User: What surface does this nanobody cover on its target, the hydrogenase maturation factor HypA from Suipraeoptans intestinalis?

Target: MHELGIVFEIVKKLDEVVRQSGIDPSEIAEILLELGEASTIVPKYLKECWPAATDGTEFEHVEMEIQVVTATVRCKQCGKVYEYLNQGKVCPGCGSEACSIVTGREFYLKEIHLFYEEEEV

Starting nanobody: EVQLVESGGGLVQPGGSLRLSCAASGRTFSLHDMAWFRQAPGQEREFVAGISGLDGKTLYADSVRGRFTNSRDNSKNTLYLQMNSLRAEDTAVYYCAALRYIPIFFTTNPESYDYWGQGTLVTVSS

Here is the predicted structure of the unmutated complex.
Amino acid sequence: MHELGIVFEIVKKLDEVVRQSGIDPSEIAEILLELGEASTIVPKYLKECWPAATDGTEFEHVEMEIQVVTATVRCKQCGKVYEYLNQGKVCPGCGSEACSIVTGREFYLKEIHLFYEEEEV
Amino acid sequence: EVQLVESGGGLVQPGGSLRLSCAASGRTFSLHDMAWFRQAPGQEREFVAGISGLDGKTLYADSVRGRFTNSRDNSKNTLYLQMNSLRAEDTAVYYCAALRYIPIFFTTNPESYDYWGQGTLVTVSS
Repeated sequence: MHELGIVFEIVKKLDEVVRQSGIDPSEIAEILLELGEASTIVPKYLKECWPAATDGTEFEHVEMEIQVVTATVRCKQCGKVYEYLNQGKVCPGCGSEACSIVTGREFYLKEIHLFYEEEEV
Repeated sequence: EVQLVESGGGLVQPGGSLRLSCAASGRTFSLHDMAWFRQAPGQEREFVAGISGLDGKTLYADSVRGRFTNSRDNSKNTLYLQMNSLRAEDTAVYYCAALRYIPIFFTTNPESYDYWGQGTLVTVSS
């Protein structure tokens, strides 16, 4: 499963961030990823693979949360920004199929949420 | 919150060299990917070179591979672009850009970049 290689890359990036920022891995509750809907990556499968990358590491307890970003494009003919997957893949303003992606190919480590920083009394 | 300021542009003859700098102020970008884009008159902004914040790996557009070298000095929070063997088609305004978040994989899409400098003009003319 290609998602398995992806989760190992995510652990590698998390480890680098932790090392450079001085965050104690034991204090991490979850990571928040931002994932564009135009990607070939499926959130369900990514979450299912996550334990394989974290088992036996200092991140074994860390949960993965995914925020999905709607795919939008800009028409090359008229400049209109529209939702790509919901508009029949043509510009609603002029009918052109020529477009460039604006959103929907994101794949970021957006946030690291700690147990202590989100605790309220 | 973040400023990117390019410098080092100018007029140069074909075959010449220039070194561009991009100074970042505000928060540190040592963990974030940064890139150079360029825009010639009448053209869309195109990816030139990028550098990963975490491991320092570089990516180049095919048109500049072997001629341009992207590098980063995290102690000065500065990105550099060494441009050698310049050609007339390299004439453009060069922009520095940075991502707000840490990408799992590098992106060459200018729409993905959150922070942009004002640009520096490079003119390659005989």

Model: It covers one face of a HypA helix, from I6 to Q20, and the neighboring strand, F107 to K110, mostly with CDR3. Numbering runs sequentially along each chain, without an antibody scheme. All structures and outcomes here are computed, so every statement about binding is a prediction.

User: Binder I104 packs against target I10, F107 and Y108, and its backbone hydrogen-bonds to that of F107. What does I104L do?

Model: The mutant is less likely to bind, by the model. Leucine keeps the hydrogen bond but trades target Y108 for K13, and binder F105 loses target I6. Isoleucine branches closer to the backbone, which probably suits this strand-like pairing better.

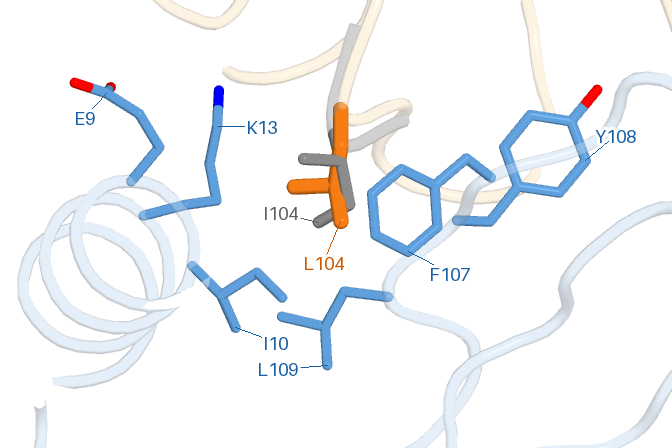
I104L near target I10, K13, F107 and Y108, with the old side chain gray, the new one orange and target residues blue. Dashes in these pictures mark polar contacts in a single prediction; the text follows the consensus of the predictions, so the two can differ.

User: What about L99F/P103H/I104L? All three original residues touch target Y108.

Model: That is computed to be strongly unfavorable, and no reliable pose emerges. Disturbing several neighbors of one ring may be too much, but the blame cannot be divided.

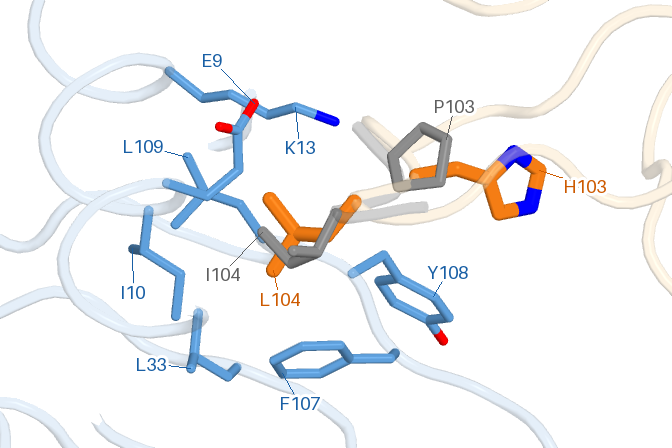
I104L and P103H near target I10, F107 and Y108.

User: Binder N109 hydrogen-bonds to the backbone of target I101. How does N109Y fare?

Model: By the model, it is more likely to bind, and it becomes the running best. The tyrosine lies against target R105 and hydrogen-bonds to it. Binder E111 moves its salt bridge from target R74 to R105 and gains contact with target I101. An aromatic ring pairs well with arginine, so the gain plausibly comes from gathering both side chains around R105.

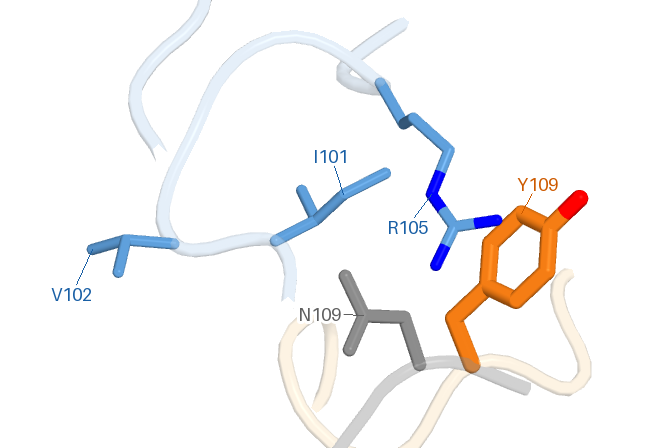
N109Y beside target I101, V102 and R105.

User: And L54Y/Y109W/S112K? Binder L54 rests on target K13, E16 and V17, with a backbone hydrogen bond to Q20. Y109 holds target R105, and S112 grazes target Y108.

Model: This mutant is far less likely to bind than the running best, by the model. It has no dependable pose. All three side chains grow, so crowding is possible, but no single swap is implicated.

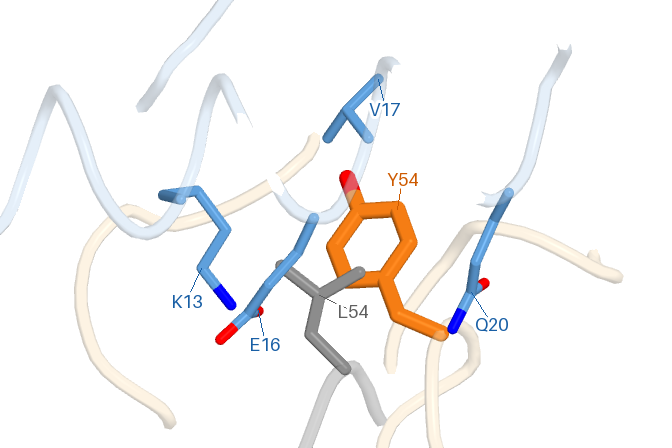
L54Y beside target K13, E16, V17 and Q20.

User: Take L31I/G53D/I102W. Binder L31 packs on target Q20, and G53 brushes it. Binder I102 touches target V17 and pairs backbones with target L109.

Model: The computed outcome is about level, so the swaps are not kept. Tryptophan preserves the backbone bond and spreads over target K13, V17 and L109, while I31 loses steady contact and D53 only skims Q20. There seems to be room for a large ring at binder 102, though gains and losses could be canceling.

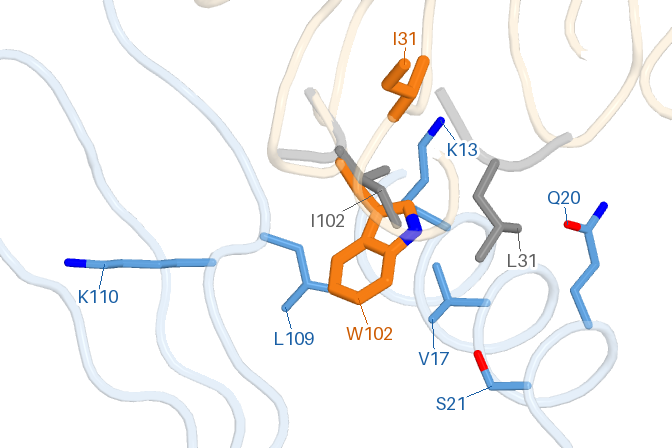
I102W and L31I near target K13, V17, Q20 and L109.

User: What if L31I comes alone, changing only the leucine against target Q20?

Model: The mutant is about as likely to bind, by the model. This time isoleucine packs on Q20, and that polar residue apparently has little preference between the two shapes.

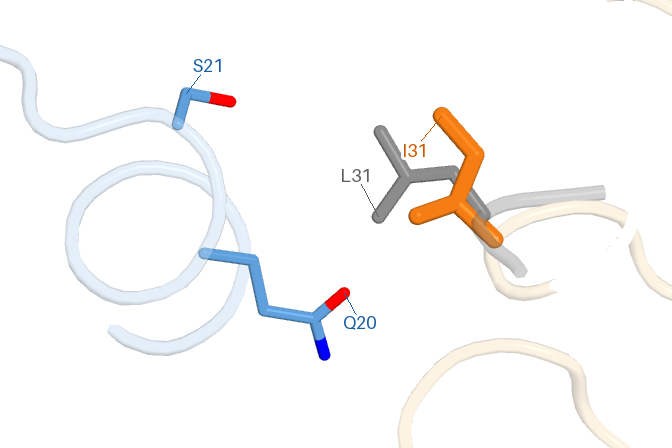
L31I beside target Q20 and S21.

User: Binder S112 makes only glancing contact with target Y108. What happens with S112Y?

Model: The swap is computed to be strongly unfavorable. Tyrosine packs on target R105 and E106 and hydrogen-bonds to the R105 backbone. However, binder E111 loses its salt bridge to R105 and its contact with target I101, and binder I104 loses target E9. The ring probably displaces an arrangement worth more than its own new contacts.

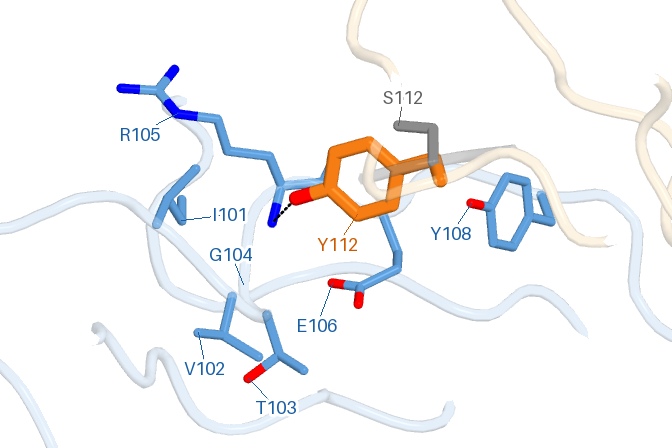
S112Y near target I101, R105, E106 and Y108.

User: How about L31R/Y101M/Y109A? Those binder residues touch, in order, target Q20, target Y108 and K110, and target R105.

Model: Predicted binding hardly moves, and the running best stands. R31 hydrogen-bonds to target S21, methionine keeps both of tyrosine's partners, and A109 has no steady contact. Either the other swaps compensate, or the ring at binder 109 is dispensable in this setting.

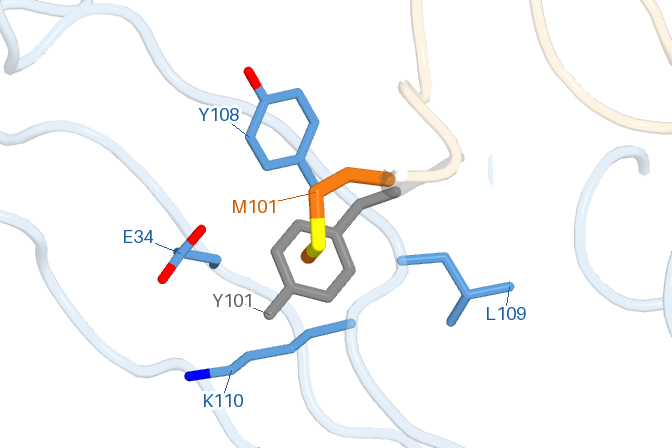
Y101M beside target E34, Y108, L109 and K110.

User: L31N puts a polar group where leucine meets target Q20. Does it matter?

Model: It is computed to be roughly neutral. Asparagine scarcely reaches Q20, while binder S112 gains a backbone hydrogen bond to target Y108. Packing at binder 31 seems to contribute little.

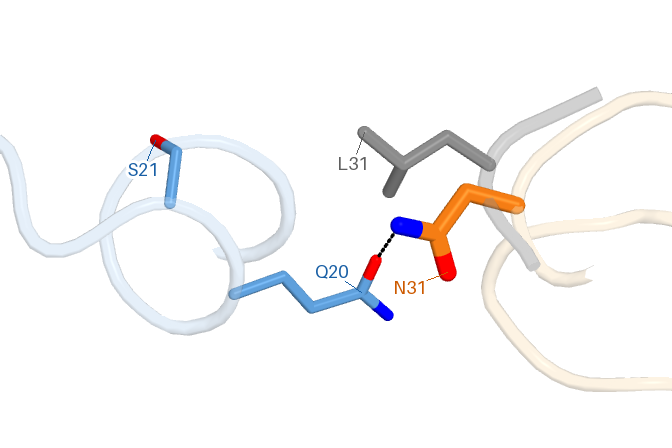
L31N beside target Q20 and S21.

User: What of I102L, where binder isoleucine touches target V17 and bonds to the backbone of target L109?

Model: The model finds binding about equally likely. Leucine touches target K13 in place of V17 and keeps the backbone bond. As tryptophan kept it too, that bond may matter more here than side-chain shape.

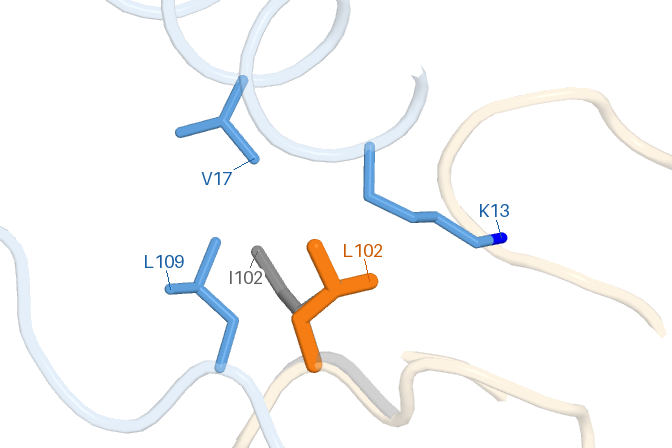
I102L near target K13, V17 and L109.

User: Y109V replaces the binder ring that packs on and hydrogen-bonds to target R105. What is the result?

Model: It is computed to be unfavorable. Valine hardly reaches R105, and binder E111 loses its salt bridge there. Tyrosine may help support that bridge, although the alanine mutant held level in the company of other swaps.

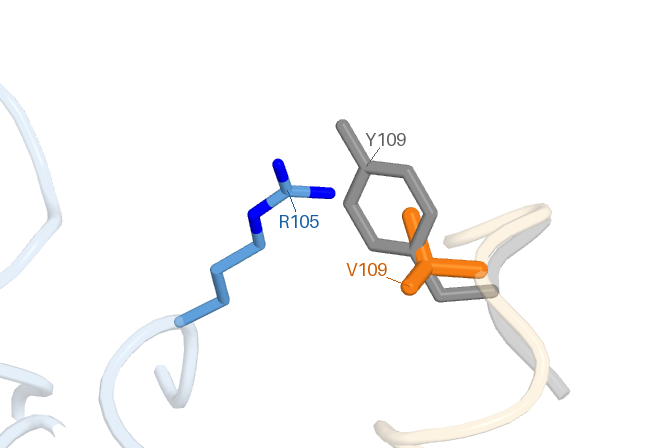
Y109V beside target R105.

User: Consider H32Y/Y109N/Y113W. Of these binder residues, only Y109 has a steady partner, target R105.

Model: By the model, this mutant is less likely to bind. Y32 and W113 make no lasting contact, N109 just brushes target I101, and the bridge from binder E111 to R105 disappears. Undoing N109Y is a plausible cause, though it is not isolated here.

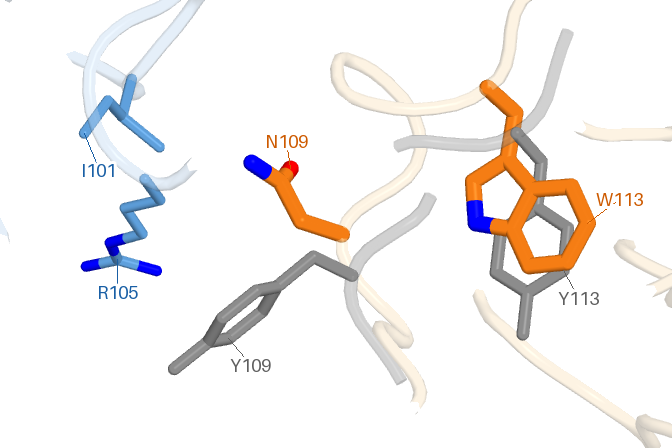
Y109N and Y113W near target I101 and R105.

User: And F106P/T108D/Y109N? Binder F106 and T108 have no steady target contact, while Y109 sits on target R105.

Model: The combination is computed to make little difference and is not kept. Neither P106 nor D108 settles on the target, and binder E111 again loses R105. However, binder R100 gains a salt bridge to target E120, and binder I102 reaches target V121. Those contacts may offset the loss, perhaps through a reshaped loop.

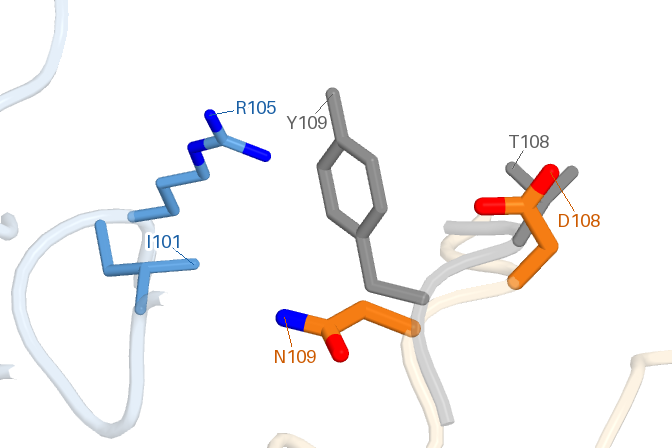
Y109N and T108D near target I101 and R105.

User: What does L54F/R100K/Y101M do? Binder L54 lies on the target helix at K13, E16 and V17, with a backbone bond to Q20. R100 has no steady partner, and Y101 touches target Y108 and K110.

Model: It is computed to be favorable and becomes the running best, with Y109 retained. F54 packs on target E16, V17 and Q20, M101 keeps the same partners, and K100 stays free. Binder L99 now touches target Y108, and binder I102 and I104 both reach target K13. The ring may seat well on the helix while flexible methionine lets CDR3 settle, but credit belongs to the set.

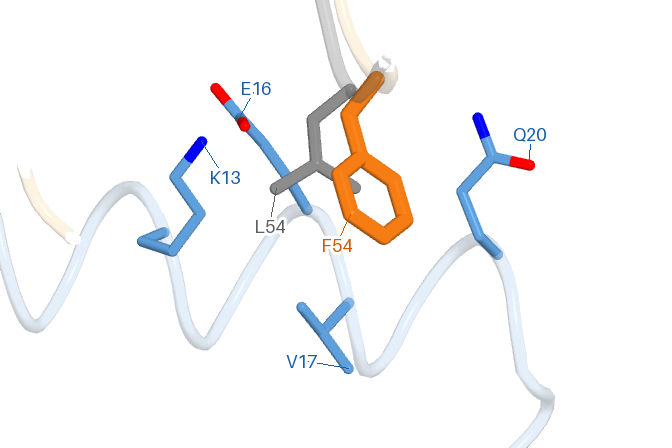
L54F beside target K13, E16, V17 and Q20.

User: How does L99E/I104L/Y109N compare? Binder L99 touches target Y108, and Y109 touches target R105. I104 now packs among target E9, I10, K13, F107, Y108 and L109, still pairing backbones with F107.

Model: Binding becomes much less likely, by the model, with no trustworthy pose to inspect. The mutant combines a swap that was unfavorable alone, the reversal of a favorable one, and a charge at a hydrophobic contact. Any of these could contribute.

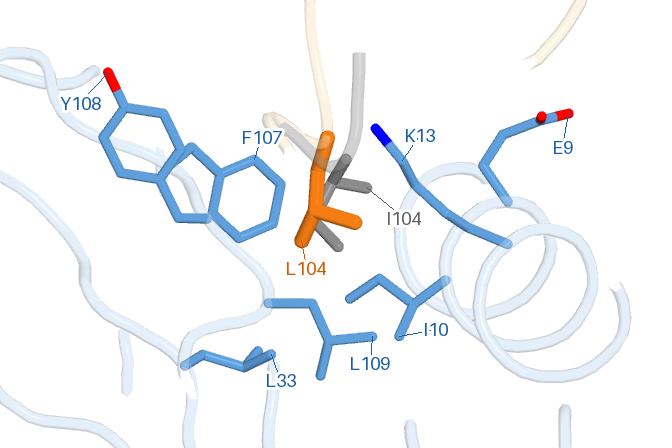
I104L among target E9, I10, K13, F107, Y108 and L109.

User: What about D55H/P103M/E111Y? Binder D55 sits near the like-charged target E16, and P103 packs on target Y108. E111 touches target I101 and forms a salt bridge with target R105.

Model: These swaps together are computed to be highly unfavorable, and the pose is too uncertain to read. Losing proline's rigidity and glutamate's charge may outweigh any relief from repulsion, but their effects cannot be separated.

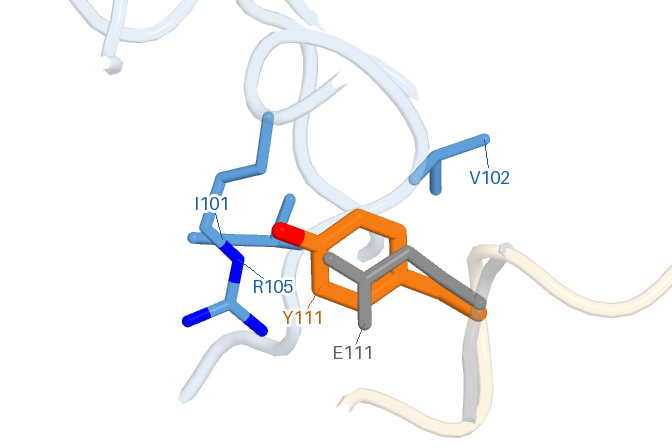
E111Y, laid onto the earlier design's pose, near target I101, V102 and R105.

User: Binder F29, in CDR1, has no steady target contact. What comes of F29L?

Model: The mutant is no more or less likely to bind, by the model. Leucine also stays off the target, which probably explains why little changes.

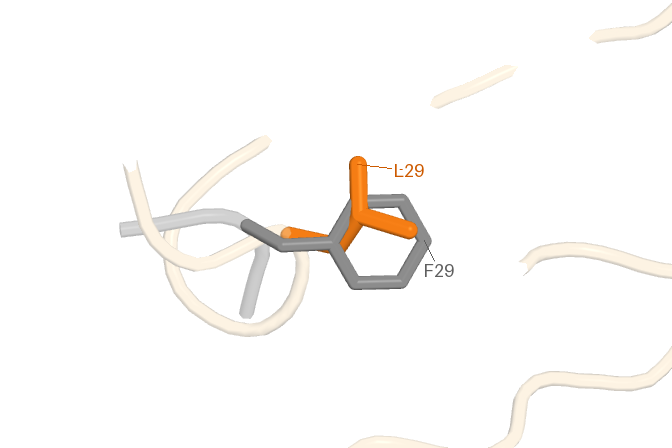
F29L, with no target residue close enough to be drawn.

User: Which design is best overall, and what does this target want?

Model: The best carries L54F/R100K/Y101M/N109Y. By the model, it is far more likely to bind than the starting nanobody, though confidence in its interface is only moderate.

Final nanobody: EVQLVESGGGLVQPGGSLRLSCAASGRTFSLHDMAWFRQAPGQEREFVAGISGFDGKTLYADSVRGRFTNSRDNSKNTLYLQMNSLRAEDTAVYYCAALKMIPIFFTTYPESYDYWGQGTLVTVSS

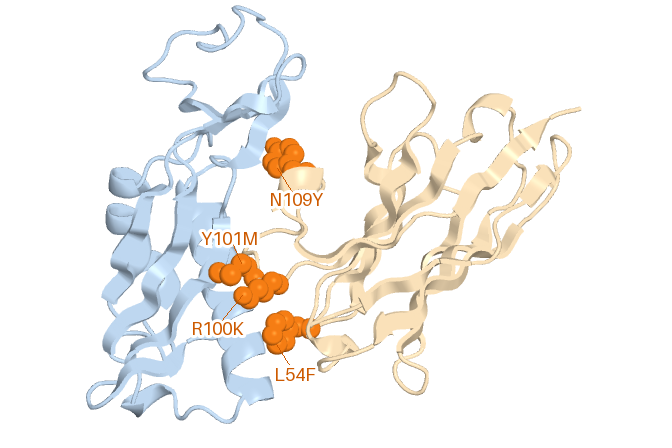
The final complex, with the target pale blue, the binder pale orange and side chains that differ from the start as orange spheres.

The predictions favor a hydrophobic CDR3 whose backbone pairs with target F107 and L109. Binder 104, between helix and strand, prefers isoleucine to leucine, with binder F105 alongside on target I6, E9 and F107. Binder L99, P103 and M101 surround target Y108. Mutants changing 99 or 103 fared badly, though always with other swaps.

At target R105, the predictions favor tyrosine at binder 109 and glutamate at 111, although other changes can apparently make up for losing the ring. On the helix, phenylalanine at binder 54 belongs to the best combination but was never tested alone. Binder 102 accepts several hydrophobic shapes, 31 tolerates varied chemistry, and 29 accepts leucine.

The swaps to avoid, by the model, are leucine at binder 104, valine at 109, and a bulky ring at 112, which adds contacts of its own but breaks the salt bridge to target R105.